# Reshaping a minibinder against a Chloroflexota carboxymethylenebutenolidase

The target, a carboxymethylenebutenolidase from Chloroflexota: MSLVHQNRRLWQRHVLAENRRSIDGLLDTLCSEPIYKIMATNATFKGREQVAQFYTGLFEGVPDANFELINVFVGEEGVVEESILRGTQRGTLFGIPPTGREIALPLTIVFPILKGEIMGERLYFDRVTLARELGVPLEQIDRGPQA

The starting minibinder, 94 residues long: MSLREEAKKLVSPLPKEMQQDALDFIEVNPNNGKKIAKYMAVMFRDLGDEELEKKAKKYSEELSESQGINPELLKIIGQFYVRQFEKEAEEEAQ

Predicted structure:
Amino acid sequence: MSLVHQNRRLWQRHVLAENRRSIDGLLDTLCSEPIYKIMATNATFKGREQVAQFYTGLFEGVPDANFELINVFVGEEGVVEESILRGTQRGTLFGIPPTGREIALPLTIVFPILKGEIMGERLYFDRVTLARELGVPLEQIDRGPQA
Amino acid sequence: MSLREEAKKLVSPLPKEMQQDALDFIEVNPNNGKKIAKYMAVMFRDLGDEELEKKAKKYSEELSESQGINPELLKIIGQFYVRQFEKEAEEEAQ
């Protein structure tokens, strides 16, 4: 099976685990030391424990979170997903206290893949869009230290 | 014949693991047929299947966000897993 087909199946398994809200299932698709980064805020989650905290935060922040797939590009080095994150912010999300507002946030996720394991995720979205949807000042979203 | 039994029939030529993947997908996503149809359209586009992409897009436009998986969408899901396996097998044979 080609690398493209292997990477496609791996990404599909990751998406299914996300739909199940299965943090263990999500971690099973990752390498031993994954790195997740929210590029808009510079928040970084290194290692399986911090990545599990990322998912706990996402599912608590937007309990009805749903990623509506718009497009996917599958290559030998990884996957790029375009989707819309939809739901109601009922808990802390990306460092923002709960607003109770509905969101529809277009985002792009880069999944680097090496030797059949997802090495991490880089999440890209427009900070202005998120600030507008949540009704918060733009400065509140840029809270991650880049030291 | 139940809708689940019909899906099993469609995927029966596949390796057992892929049969289970298809059934798991259906079970996890029972309540939002429109979003599932959009996902399938993207999957078929990625596989280069324009005919099934168009069919999935049509279903996504016809379904509401509150509708679950109907019989036609079950067939599309089964066709996707079969088509994915066929594409993989074709490349392995080269």
């Amino acid at each position: 099976m080609s690398l493209v087909h292997q990477n496609r199946r791996l990404w599909q398994r990751h998406v299914l685990a996300e739909n199940r809200r299965s943090i263990d299932g999500l971690l099973d698709t990752l390498c031993s030391e994954p790195i997740y980064k929210i590029m808009a805020t510079n928040a970084t989650f290194k290692g399986r424990e911090q990545v599990a905290q990322f998912y706990t935060g996402l599912f608590e922040g937007v309990p009805d979170a749903n990623f509506e797939l718009i497009n996917v590009f599958v290559g030998e080095e990884g996957v790029v997903e375009e989707s819309i994150l939809r739901g109601t912010q009922r808990g802390t999300l990306f460092g923002i206290p709960p607003t109770g507002r509905e969101i529809a946030l277009p985002l792009t996720i880069v999944f680097p893949i090496l030797k059949g394991e997802i090495m991490g995720e880089r999440l890209y979205f427009d900070r202005v869009t998120l600030a507008r949807e949540l009704g918060v000042p733009l400065e509140q979203i840029d809270r991650g230290p880049q030291a | 014949m139940s809708l689940r039994e019909e899906a099993k029939k469609l995927v029966s030529p596949l390796p057992k693991e892929m049969q289970q993947d298809a059934l798991d997908f259906i079970e996890v996503n029972p309540n939002n047929g429109k979003k599932i149809a959009k996902y399938m359209a993207v999957m078929f586009r990625d596989l280069g299947d324009e005919e099934l992409e168009k069919k999935a897009k049509k279903y996504s436009e016809e379904l509401s966000e509150s509708q679950g998986i109907n019989p036609e969408l079950l067939k599309i899901i089964g066709q996707f897993y079969v088509r994915q396996f066929e594409k993989e097998a074709e490349e392995e044979a080269q």

The site had two parts. The target's N-terminal helix presented H5, W11, Q12 and L16 among the positively charged R8, R9 and R20, and beside it ran a strand from N66 to V74. The binder's third helix contacted both parts, while its second and fifth helices met the target's helix and N-terminus.

All structures and outcomes here were computed, and none was confirmed by experiment. Each variant was made from the working design, meaning the best one so far, and every mutation was in the binder.

## The target's helix and neighboring strand

The first variant combined K35S, Q84S, F85R and E92T. K35 had rested against target N66, Q84 had hydrogen-bonded to target Q12, and E92 to the backbone of target M1, while F85 had no lasting contact. The predicted effect was a large impairment, and the variant was dropped. S84 lost its contact, and S35 and T92 only grazed their partners, although binder M43 now reached target Q12. The shorter side chains probably lacked reach, but no single mutation could be blamed.

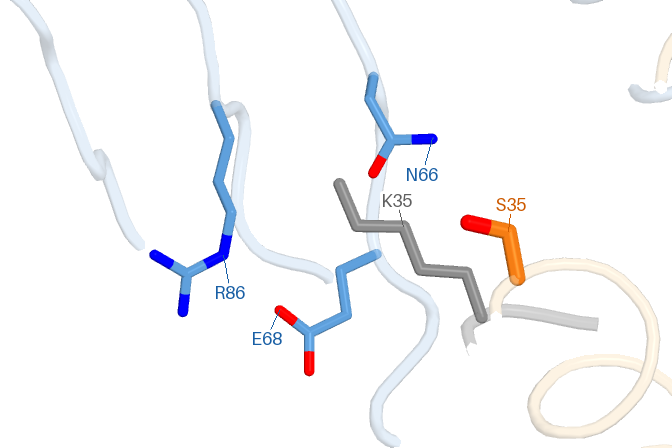
K35S near target N66 and E68, with the old side chain gray, the new one orange and target residues blue. Throughout, dashed lines are the polar contacts of just the one model drawn; the text counts only contacts that most of the models share.

Next came D24W, V42Y, K87T and E92A. D24 had formed a salt bridge with target R20, V42 had nestled against target residues L69 to V72, K87 had brushed target H5, and E92 had held target M1. Against the working design, predicted binding was far weaker. No reliable pose emerged, so crowding by tyrosine and loss of the salt bridge remained guesses.

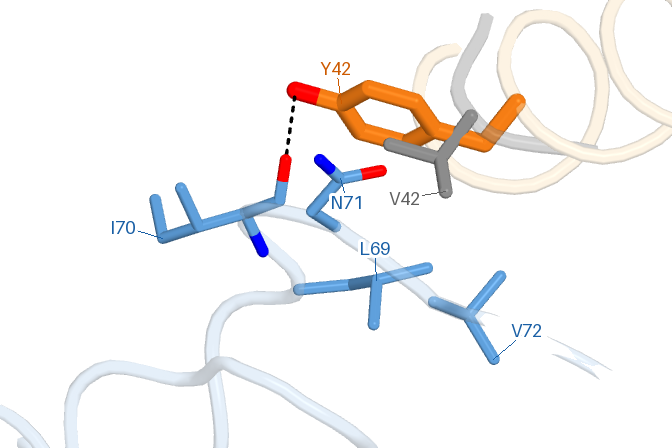
V42Y beside target L69, I70, N71 and V72.

E91D shortened a side chain that had leaned on target H5 and hydrogen-bonded to it. With this mutation present, the binder's hold was predicted to tighten, and the variant became the working design. D91 kept both interactions, while binder N29 lost its hydrogen bond to target N19. These contacts did not explain the gain.

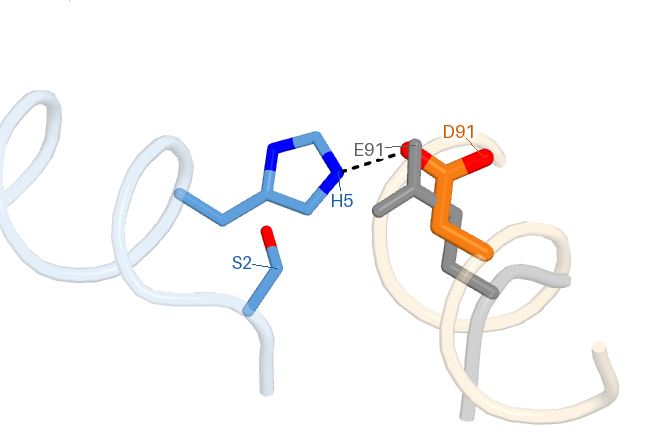
E91D beside target S2 and H5.

V42A, R45L and E88Y were then combined with the reversion D91E. V42 had sat on the target's strand, R45 had hydrogen-bonded to target N71, E88 had paired with target R9 and touched M1 and H5, and D91 had engaged that same histidine. The target was expected to find this a far looser partner. The complex could not be modelled with confidence, though disturbing both parts of the site at once may have been too costly.

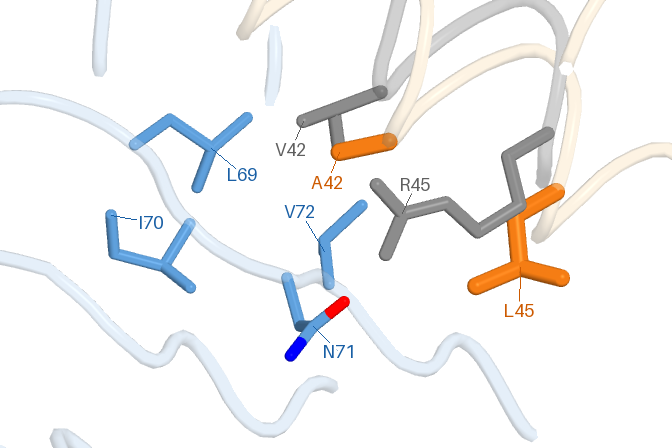
V42A and R45L along target residues L69 to V72.

## The binder's third helix and its surroundings

Y39F removed the hydroxyl from a ring lying against target W11 and L69. The prediction was a probable wash, so Y39 stayed. Phenylalanine kept both contacts and added target V15, while binder K38 stopped packing against target E68. The ring apparently mattered more than its hydroxyl, as would suit such nonpolar neighbors.

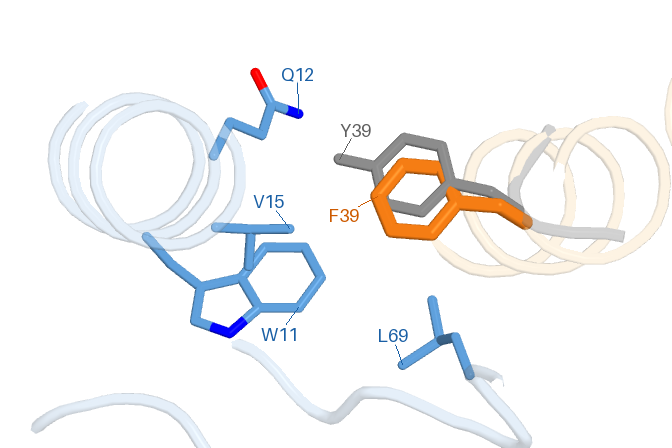
Y39F among target W11, Q12, V15 and L69.

V42T replaced a methyl group with a hydroxyl where valine had touched target L69, N71 and V72. Compared with the working design, modelled binding was far weaker. Threonine touched the same residues, so the contacts alone gave no explanation. One plausible reason was that its hydroxyl gave up water without finding a hydrogen-bond partner, a cost that similar shape cannot repay.

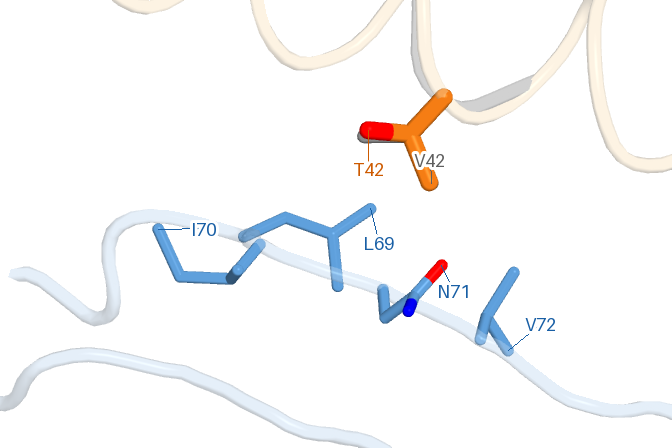
V42T against target L69, I70, N71 and V72.

Another variant carried D21V, A22T, D46N and A56V. Of the original residues, only D46 had steadily engaged the target, forming a salt bridge with its R8 and resting on its V72. With these mutations present, the hold was predicted to loosen. N46 hydrogen-bonded to target R8 and the V72 backbone, V21 skimmed target L16, and binder V42 lost touch with target V72. That loss may have mattered, as may changes within the binder's own fold.

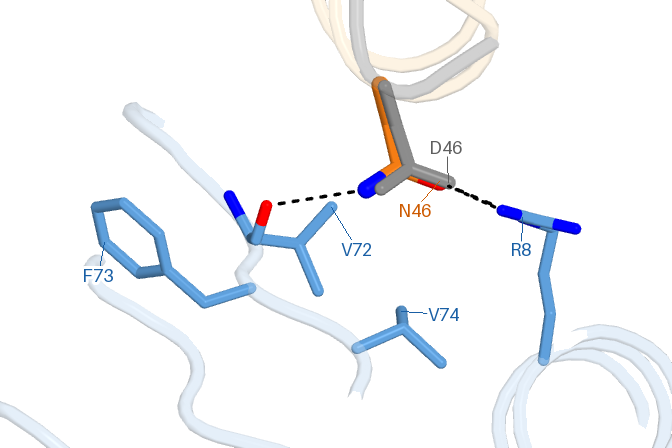
D46N near target R8, V72, F73 and V74.

D21L, I36V, D46G and I76A followed. Again only D46, with target R8 and V72, had made steady contacts. The target was expected to find this binder a looser partner. L21 reached target Q12, but G46 scarcely met target R8, and binder L47 lost that arginine too. Glycine offers no side chain and tends to destabilize helices, while the smaller residues at 36 and 76 might have weakened internal packing.

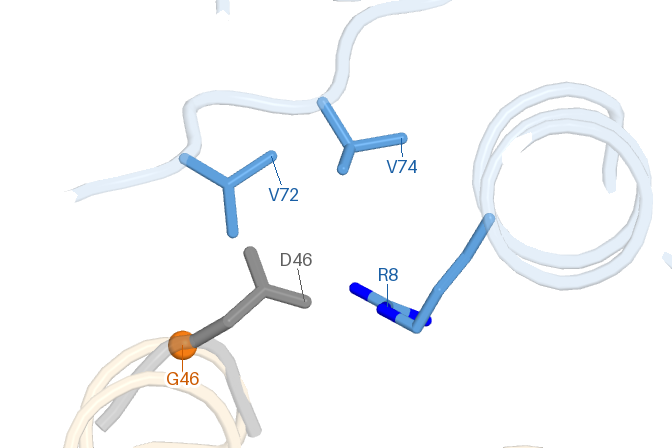
D46G near target R8, V72 and V74.

D46N was then tried alone, neutralizing the aspartate that had met target R8 and V72. It was a probable wash in the prediction and was not adopted. Hydrogen bonds to target R8 and the V72 backbone seemed to compensate for the salt bridge, and binder M43 also settled against R8. The earlier setback with D21V, A22T and A56V therefore probably involved at least one of those companions.

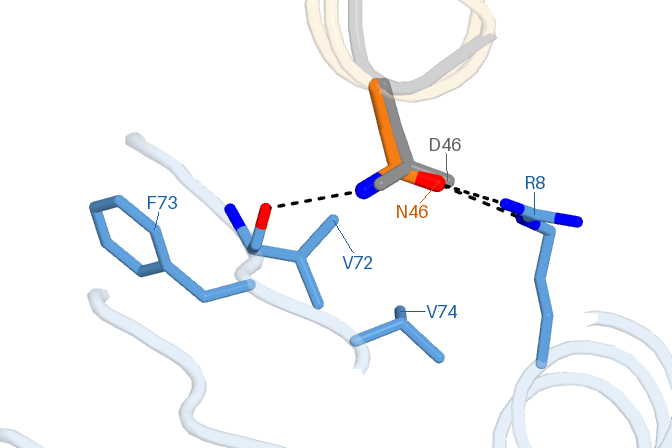
D46N with target R8 and strand residues V72 to V74.

K35L replaced a lysine that, in the working design, had touched target N66 and hydrogen-bonded to it. Predicted binding was about equivalent, and the working design stood. Leucine lay against target N66 and E68, suggesting that nonpolar packing could stand in for the hydrogen bond.

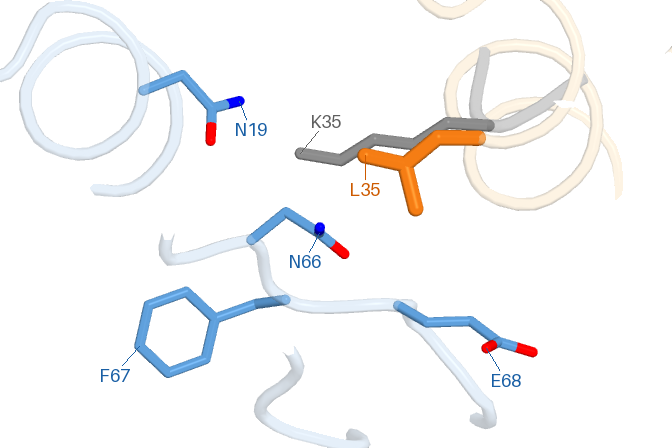
K35L beside target N19, N66, F67 and E68.

## The flanking helices and the center

The next variant joined K9E, A22V, Q84F and D91R. K9 and A22 had no stable target contact, while Q84 and D91 had hydrogen-bonded to target Q12 and H5, respectively. Given these mutations, the hold was predicted to loosen greatly. F84 spread across target H5, R8 and R9, but R91 only brushed target S2. Losing the hydrogen bonds, or bringing positive charge toward an arginine-rich helix, may have outweighed the added packing.

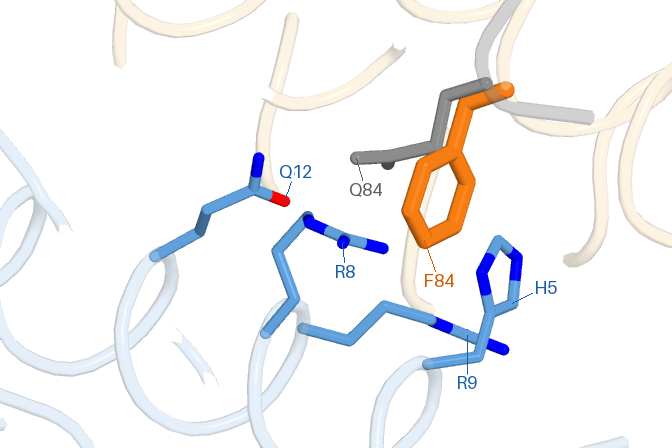
Q84F among target H5, R8, R9 and Q12.

Y39M, R45D, Q84L and E88H came together. Y39 had lain against target W11 and L69, R45 had hydrogen-bonded to target N71, Q84 to target Q12, and E88 had formed a salt bridge with target R9. The target was expected to find this a much looser partner. Without a trustworthy pose, the cause stayed open, although replacing an aromatic ring and several polar partners at once was a plausible one.

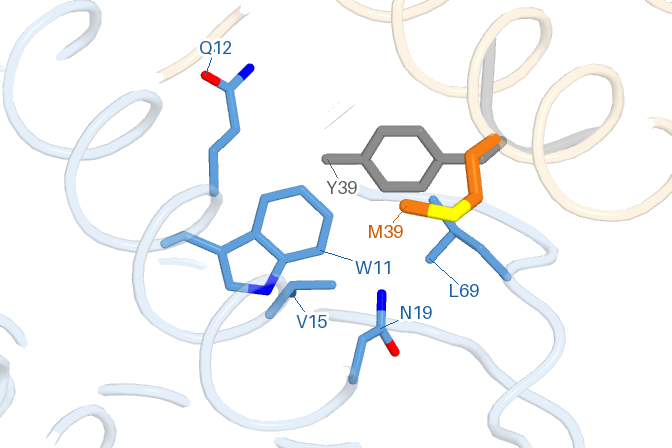
Y39M, laid onto the earlier design's pose, near target W11, V15 and L69.

F25M, V28T, K35R and F80D were tried next. F25 and F80 had grazed target L16 and Q12, respectively, V28 had fitted against target L16, N19 and R20, and K35 had engaged target N66. The computed effect was a large impairment. The binder's placement was uncertain, leaving no new contacts to interpret. The phenylalanines may have supported its fold, a role that charged aspartate would fill poorly.

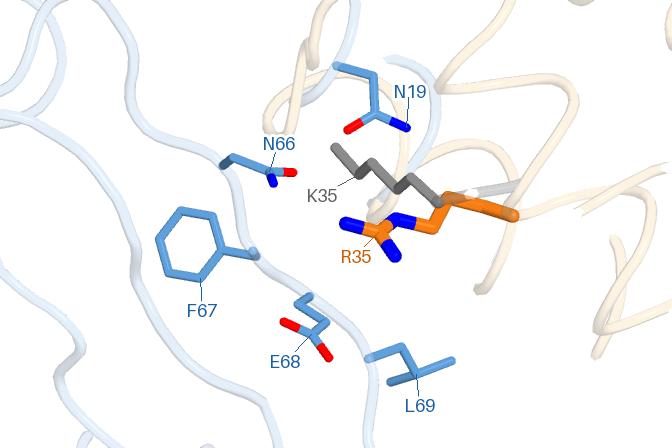
K35R, laid onto the earlier design's pose, near target N19, N66 and E68.

D21E, K35L, D46N and K87L were then combined. D21 had lacked a steady partner, K35 had engaged target N66, D46 had met target R8 and V72, and K87 had skimmed target H5. Against the working design, predicted binding was stronger, and all four mutations were carried forward.

E21 formed a salt bridge with target R9, presumably helped by glutamate's extra length. L35 and N46 repeated their earlier contacts, and L87 still only skimmed target H5. Binder N29 regained its hydrogen bond to target N19, while D91 lost its own to target H5. Since K35L and D46N had each been neutral alone, the new salt bridge was an attractive explanation, but K87L or a combined effect could not be excluded.

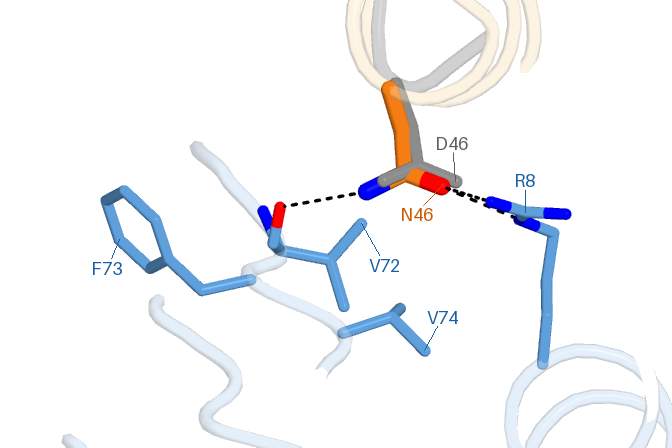
D46N alongside target R8, V72, F73 and V74.

A89K altered a fifth-helix residue with no lasting target contact. With lysine present, the binder's hold was predicted to stay about the same, so A89 remained. K89 found no steady partner either, probably because it lay away from the interface. The bond between binder N29 and target N19 disappeared again at no evident cost.

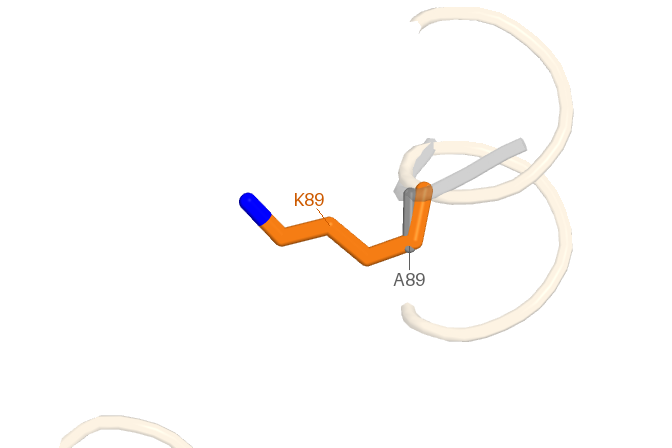
A89K, with no target residue close enough to be drawn.

## The whole interface

The best design overall carried D21E, K35L, D46N, K87L and E91D. It had a confidently modelled interface and was predicted to bind better than the starting design.

Its sequence: MSLREEAKKLVSPLPKEMQQEALDFIEVNPNNGKLIAKYMAVMFRNLGDEELEKKAKKYSEELSESQGINPELLKIIGQFYVRQFELEAEDEAQ

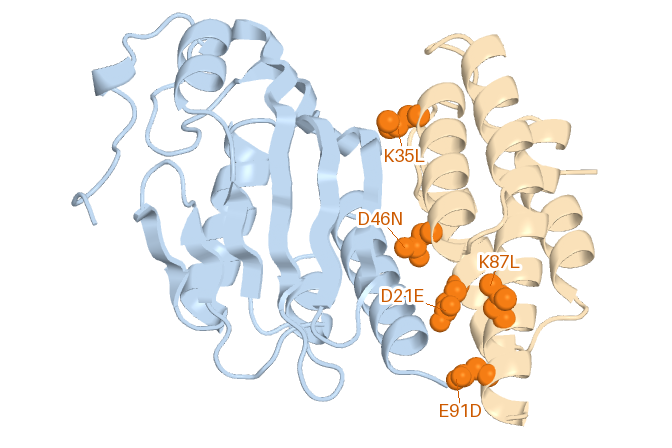
The final complex, with the target pale blue, the binder pale orange and side chains that differ from the start as orange spheres.

At the center, the predictions favored nonpolar packing from the binder's third helix. Valine at 42, against the target's strand, had the clearest support, since even threonine was very costly. Position 39 accepted either tyrosine or phenylalanine against target W11 and L69. Position 35 accepted lysine or leucine, and position 46 aspartate or asparagine facing target R8. Binder K38 and R45 supplied polar contacts to target E68 and N71, while V28 and M43 rested on the target's helix, though none was tested alone.

Around that helix, the predictions favored acidic and polar binder residues: E21 and E88 for target R9, D24 for target R20, Q84 for target Q12, and aspartate over glutamate at 91 beside target H5. Only that last preference was isolated. The predictions argued against polarity at 42 and, less specifically, against combinations that put glycine at 46, arginine at 91 or charges in place of F80 or F85, or that removed several established polar contacts at once.